User: The target is a DUF5666 domain-containing protein from Neoroseomonas: MRIARRSLAMVGLATLLAGCVPPTPPAPPPSAAEPPPSLPALGSIAAAGTVQLVDTATRQVLVRMTSGGTLHVSPPDDYRGLGSLQPGTRVIVEYDSRGVGHVALAARRGPRDRIRATVREIQRGGQHIDLASSQGTTQIFEVPDRSMMAFVTRLRAGDEVAITVLDQR

The starting design is a 67-residue minibinder: GEEDDEEFEDFLYWLGPWGNMSNEEIYREALRQYELMLKDPEYSEEEKERFRRFLEKLREKVRRAAQ

Here is the predicted structure of the unmutated complex.
């Protein structure tokens, strides 16, 4: 239970102070970070970008991100749209099961409840992402799966993204 | 009605995350995306027609805002 867990953590800190082995002093509580409340979780995430280079021989697309960073994209072998991309094409970068981004035209229909945001910080190795809304409000989201985490870790502060939020029920 | 308005806003959402665009700039970008979609074998004829209808609605919205 939450009360028992919190009480146990406090008792654990006090017990460590009584050890015979001279440890370093226990300055902080053993669990400084409380277990997070139920953070909202991302349902999806896509990032805005502009094609910088297309190499059809290697099937690589270099995408300029809104932070100024660059992302290499390796579309699936069955993707047939590579020849339509050219420098300057506006795209949305999504992730695949490998966690590597792939491109879609901005004209592709997306989820209705997608929300625009700007990346502020990638946290805990991509398990959490801190996003700012268009109105400046910030919120930390849980990144619920490994493919999404692999993609999220390639994002940088200043990247413009579009997300959906999973139903928290 | 409301479902058509939601579909319209959904397409604008895909075009808009890139920054602050005027309605006219959004329309020009939508036209460019349509030209690319027409050449792109990844898109069905139904997807192309749906986006064309979006373009018609967007054009009319831009025209009305200019009056």
């Amino acid at each position: 239970m939450r009360i028992a867990r919190r009480s146990l953590a406090m008792v654990g800190l006090a017990t460590l102070l009584a050890g015979c082995v001279p440890p370093t002093p226990p300055a902080p509580p053993p669990s400084a970070a409380e277990p997070p409340p139920s953070l909202p979780a991302l349902g999806s995430i896509a990032a805005a970008g502009t094609v910088q280079l297309v190499d059809t021989a290697t099937r690589q697309v270099l995408v300029r991100m809104t932070s100024g960073g660059t992302l290499h994209v390796s579309p699936p072998d069955d993707y047939r749209g590579l020849g339509s991309l050219q420098p300057g094409t506006r795209v949305i970068v999504e992730y695949d099961s490998r966690g590597v981004g792939h491109v879609a035209l901005a004209a592709r229909r997306g989820p209705r409840d997608r929300i625009r945001a700007t990346v502020r910080e990638i946290q805990r190795g991509g398990q959490h992402i801190d996003l700012a809304s268009s109105q400046g409000t910030t919120q930390i989201f849980e990144v619920p799966d490994r493919s999404m985490m692999a993609f999220v870790t390639r994002l940088r502060a200043g990247d413009e993204v579009a997300i959906t939020v999973l139903d928290q029920r | 009605g409301e479902e058509d308005d939601e579909e319209f806003e959904d397409f604008l959402y895909w075009l808009g995350p890139w920054g602050n665009m005027s309605n006219e700039e959004i329309y020009r970008e939508a036209l460019r995306q349509y030209e690319l979609m027409l050449k792109d074998p990844e898109y069905s004829e139904e997807e192309k027609e749906r986006f064309r209808r979006f373009l018609e609605k967007l054009r009319e919205k831009v025209r009305r805002a200019a009056q």

How does it sit?

Expert: All structures and outcomes here are predicted, and none is measured. The binder's first helix lies against target I92, A106, R109 and R116, and the following loop reaches target A48 and R90. Its second helix meets target R90 and L105 to A107, the next loop touches target Y79, R80 and S84, and its third helix also contacts target A107.

User: Binder M37, in the second helix, rests on target A107. Is M37W favourable for binding?

Expert: No, it is predicted to be strongly unfavourable. The variant has no reliable placement on the target, perhaps because the rigid indole needs more room than methionine. The starting design remains the incumbent, our best so far.

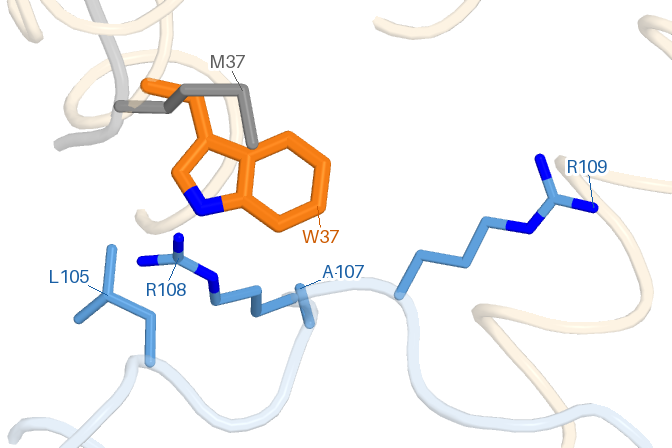
M37W near target L105 and A107 to R109, with the old side chain gray, the new one orange and target residues blue. Only one of the repeated predictions is pictured each time, with dashes for its possible hydrogen bonds; the text follows the consensus of the predictions, so the two can differ.

User: Binder Q33, in the same helix, hydrogen-bonds to the backbone of target R90, A106 and A107. Is Q33E an upgrade?

Expert: No, a large predicted downgrade, with no dependable pose. Glutamate has a similar shape but cannot donate hydrogen bonds, which the target backbone probably requires here.

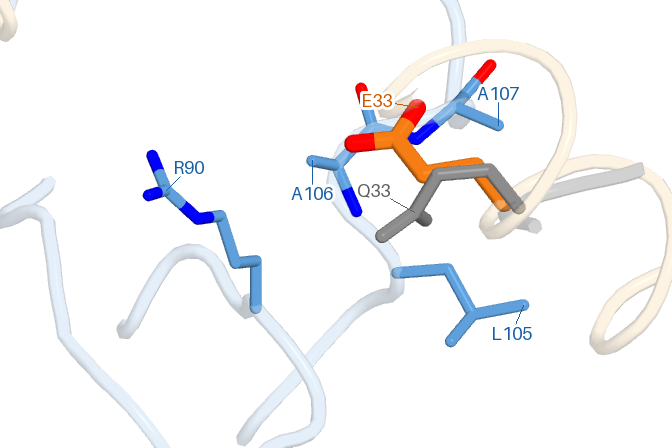
Q33E laid onto the earlier pose, with target R90 and L105 to A107.

User: Binder W18, in the first loop, touches target A48 and R90. Is the effect of W18F on affinity positive, negative or null?

Expert: Positive, as modelled, so this variant becomes the incumbent. F18 keeps those contacts and adds target G49, T50, M65 and T66, suggesting that the smaller ring fits more closely. The first helix also changes partners: binder Y13 gains a hydrogen bond to target V161's backbone, F11 trades target R109 for A106, D10 loses its salt bridge to target R109, and L15 leaves target A106.

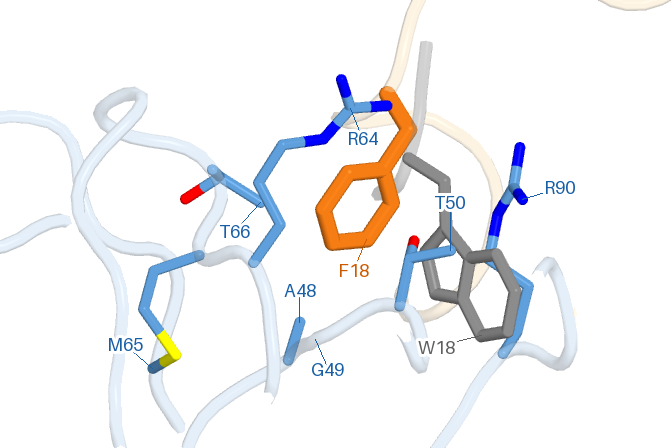
W18F, with the old binder laid onto the new pose, beside target A48 to T50, R64 to T66 and R90.

User: Binder E42, in the second loop, lies against target Y79. Is binding lost with E42Y?

Expert: Yes, predicted binding declines. Y42 instead touches and hydrogen-bonds to target R108, and binder E47 gains a salt bridge to that arginine. These gains may not repay losing the Y79 contact and a negative charge near target R80.

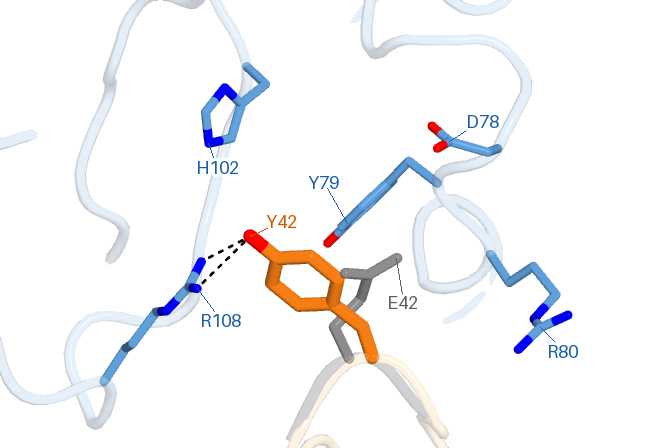
E42Y with target D78 to R80, H102 and R108.

User: Binder E29, in the second helix, sits against target R90. Would E29S be favourable?

Expert: No, the prediction is very unfavourable, and the pose becomes uncertain. Serine lacks glutamate's reach and charge, both of which plausibly suit the arginine.

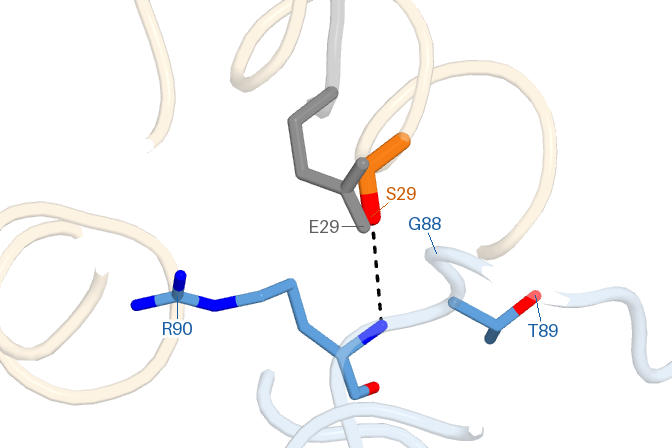
E29S with target G88, T89 and R90.

User: Is E29R, with a long side chain at that position, an upgrade?

Expert: No, a steep computed downgrade. R29 still touches target R90, but brings positive charges together, which likely repel. Binder D40 and E47 gain polar contacts, while F11, Y13 and W14 each lose some packing against the target.

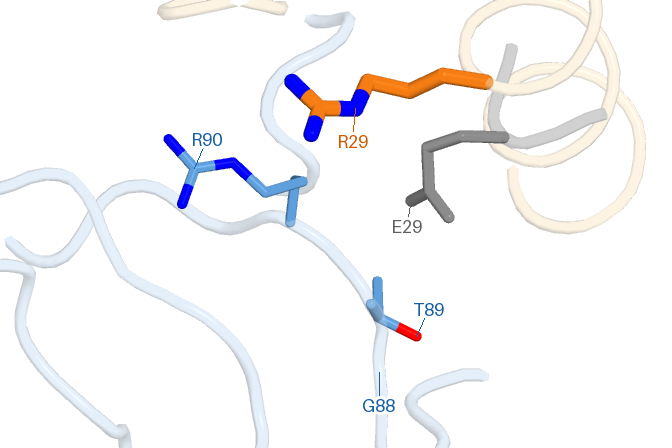
E29R with target G88, T89 and R90.

User: Binder L36, in the second helix, contacts target S84, T89 and L105. Is the effect of L36M positive, negative or null?

Expert: Essentially null in the prediction, so the incumbent stays. M36 keeps those neighbours and adds target L85. This spot seems to accept either hydrophobic side chain.

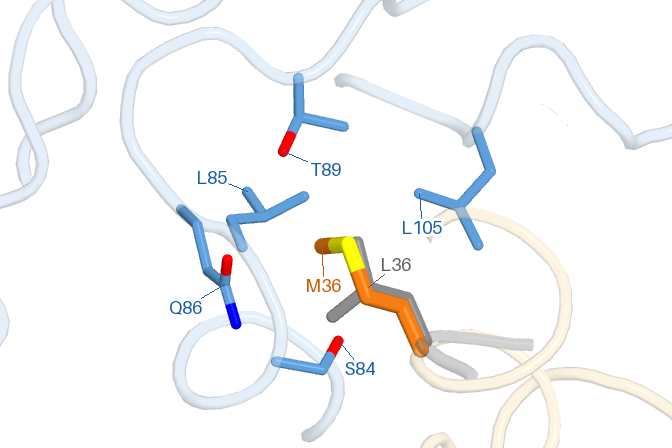
L36M with target S84 to Q86, T89 and L105.

User: Back to binder E29, against target R90: is binding lost with E29K?

Expert: Yes, it is expected to fall sharply. K29 holds no lasting target contact and the binder shifts, losing Y13's contacts with target V161 and E6's salt bridge to target R112. Again, positive charge seems ill-suited beside R90.

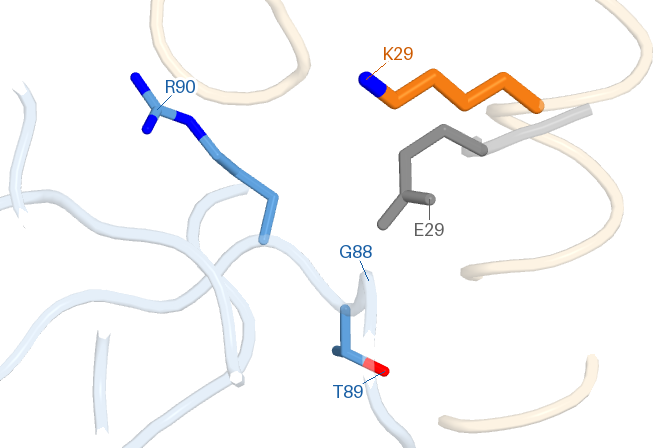
E29K with target G88, T89 and R90.

User: Binder E9, in the first helix, only grazes target R116. Is E9Q favourable?

Expert: No, it is modelled as unfavourable. Q9 grazes R116 just as lightly. Binder L15 gains target A107, but F11, Y13 and W14 lose packing on target A106, V161 and A47, respectively. Weaker attraction to the arginine may be responsible.

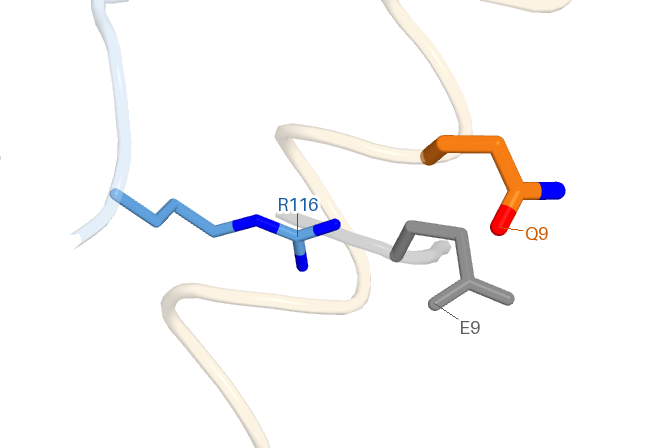
E9Q with target R116.

User: Binder F51, in the third helix, leans on target A107. Is F51Y an upgrade?

Expert: No, a major predicted downgrade, without a trustworthy pose. The added hydroxyl may lack room or a hydrogen-bonding partner.

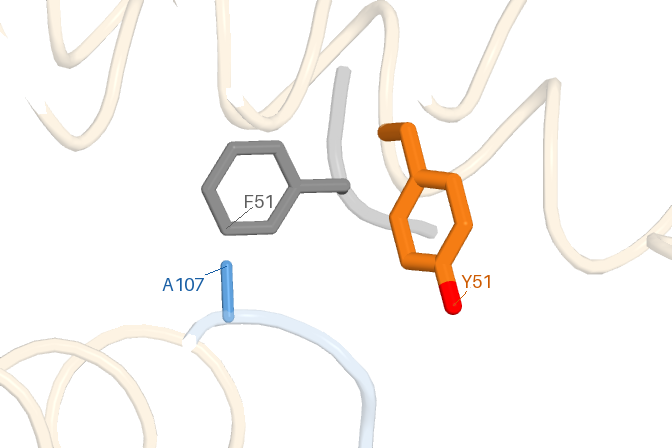
F51Y with target A107.

User: E29G removes the binder side chain resting on target R90. Positive, negative or null?

Expert: Strongly negative in the prediction, with no clear placement. Glycine may also weaken the helix, but serine, arginine, lysine and glycine all lack the negative charge, which is the likeliest shared cause.

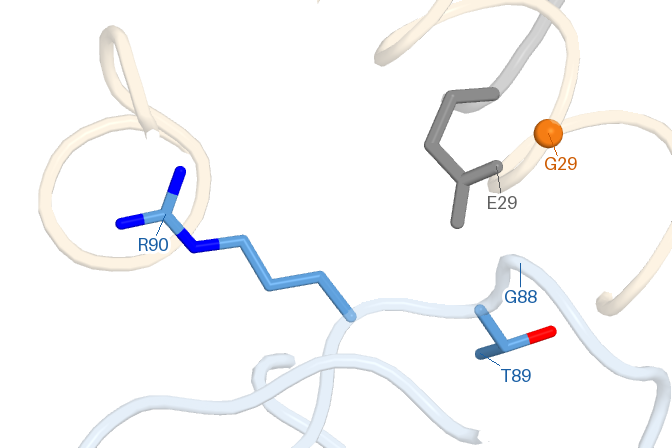
E29G with target G88, T89 and R90.

User: Binder K39, in the second helix, just brushes target S84. Is binding lost with K39D?

Expert: Yes, computed binding drops steeply. D39 makes no persistent target contact. Binder P17 gains target R116, while Y13 loses target V161 and W14 loses target A47. The faint original contact does not explain so large an effect.

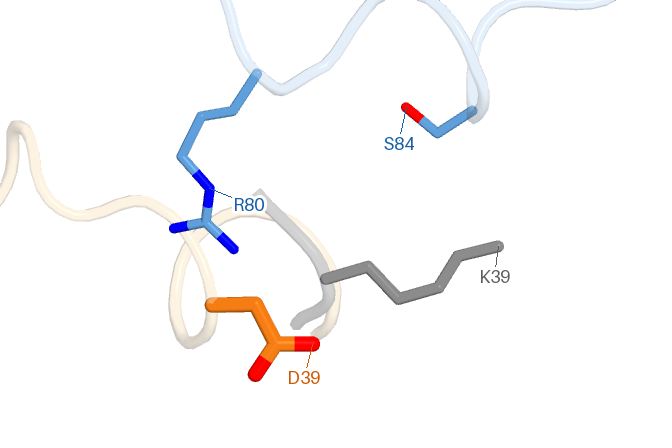
K39D with target R80 and S84.

User: Binder E47, in the third helix, has only slight contact with target R108. Is E47M favourable?

Expert: No, it is predicted to be highly unfavourable, and no convincing pose emerges. An acid near target R108 and R109 may matter even with little direct contact.

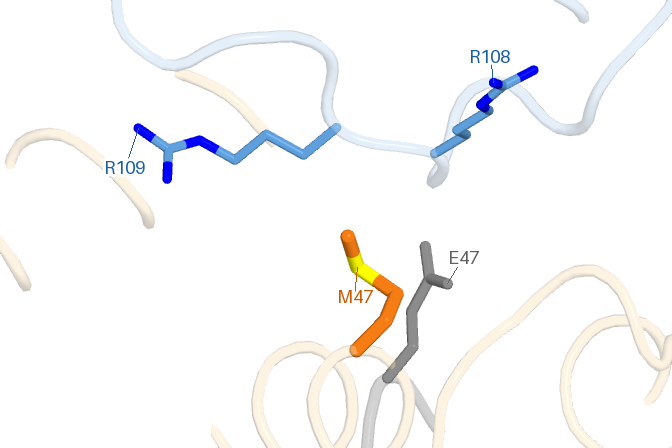
E47M with target R108 and R109.

User: Binder Q33 both touches target A106 and A107 and hydrogen-bonds to their backbone and that of R90. Is Q33M an upgrade?

Expert: No, a large modelled downgrade, with the placement in doubt. Methionine supplies similar bulk without the amide. Together with Q33E, this suggests that the site needs glutamine's hydrogen-bonding pattern.

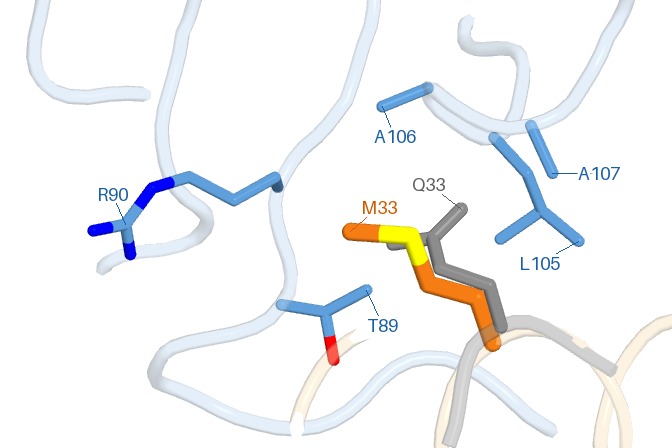
Q33M laid onto the earlier pose, with target T89, R90 and L105 to A107.

User: In the incumbent, binder L15 of the first helix lies against target R90. Is L15V positive, negative or null?

Expert: Positive for predicted affinity, making it the new incumbent. V15 keeps the contact, and its backbone now hydrogen-bonds to R90, although binder E6 loses its salt bridge to target R112. The shorter side chain may let the arginine approach the backbone.

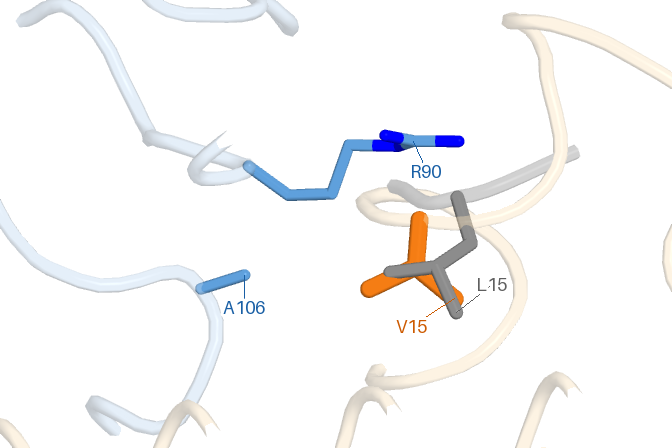
L15V with target R90 and A106.

User: Binder P17, in the first loop, touches target T66 and E160. Is binding lost with P17Q?

Expert: No, predicted binding improves, and the change is kept. Q17 has the same neighbours, while binder E9's backbone loses a hydrogen bond to target R116. The contacts do not explain the gain, though removing proline may let the loop relax.

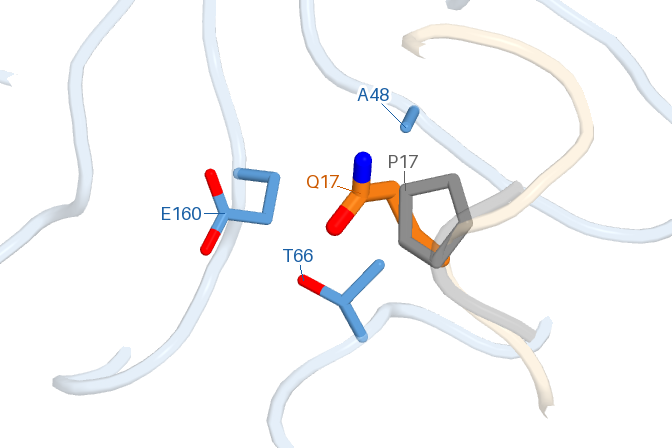
P17Q with target A48, T66 and E160.

User: Which design is best overall?

Expert: The one carrying W18F, L15V and P17Q. It is predicted to bind far better than the start, with a confidently modelled interface: GEEDDEEFEDFLYWVGQFGNMSNEEIYREALRQYELMLKDPEYSEEEKERFRRFLEKLREKVRRAAQ

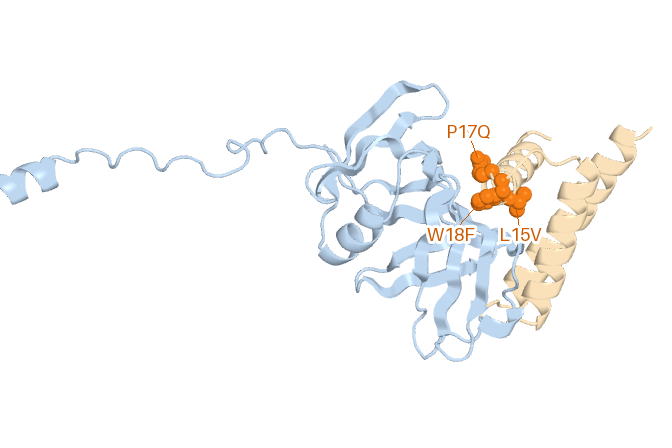
The final complex, with the target pale blue, the binder pale orange and the changed side chains as orange spheres.

User: What does this target want from a binder?

Expert: The predictions favour phenylalanine at binder position 18, against target A48 to T50, T66 and R90, with valine at 15 and glutamine at 17. Nearby, binder W14 covers target A46 to A48, I92 and A162, and Y13 hydrogen-bonds to target A117, E160 and V161, though neither is tested by a change.

They also favour binder Q33 for hydrogen bonds to the target backbone, M37 and F51 against target A107, and leucine or methionine at 36 against target L105. Glutamate is preferred at binder positions 9, 29, 42 and 47, near the target's arginines. Acid is not favoured everywhere, however: Q33E and K39D both fare much worse. The things to avoid are positive charge beside target R90, losing the amide at binder position 33, and adding bulk or a hydroxyl against target A107.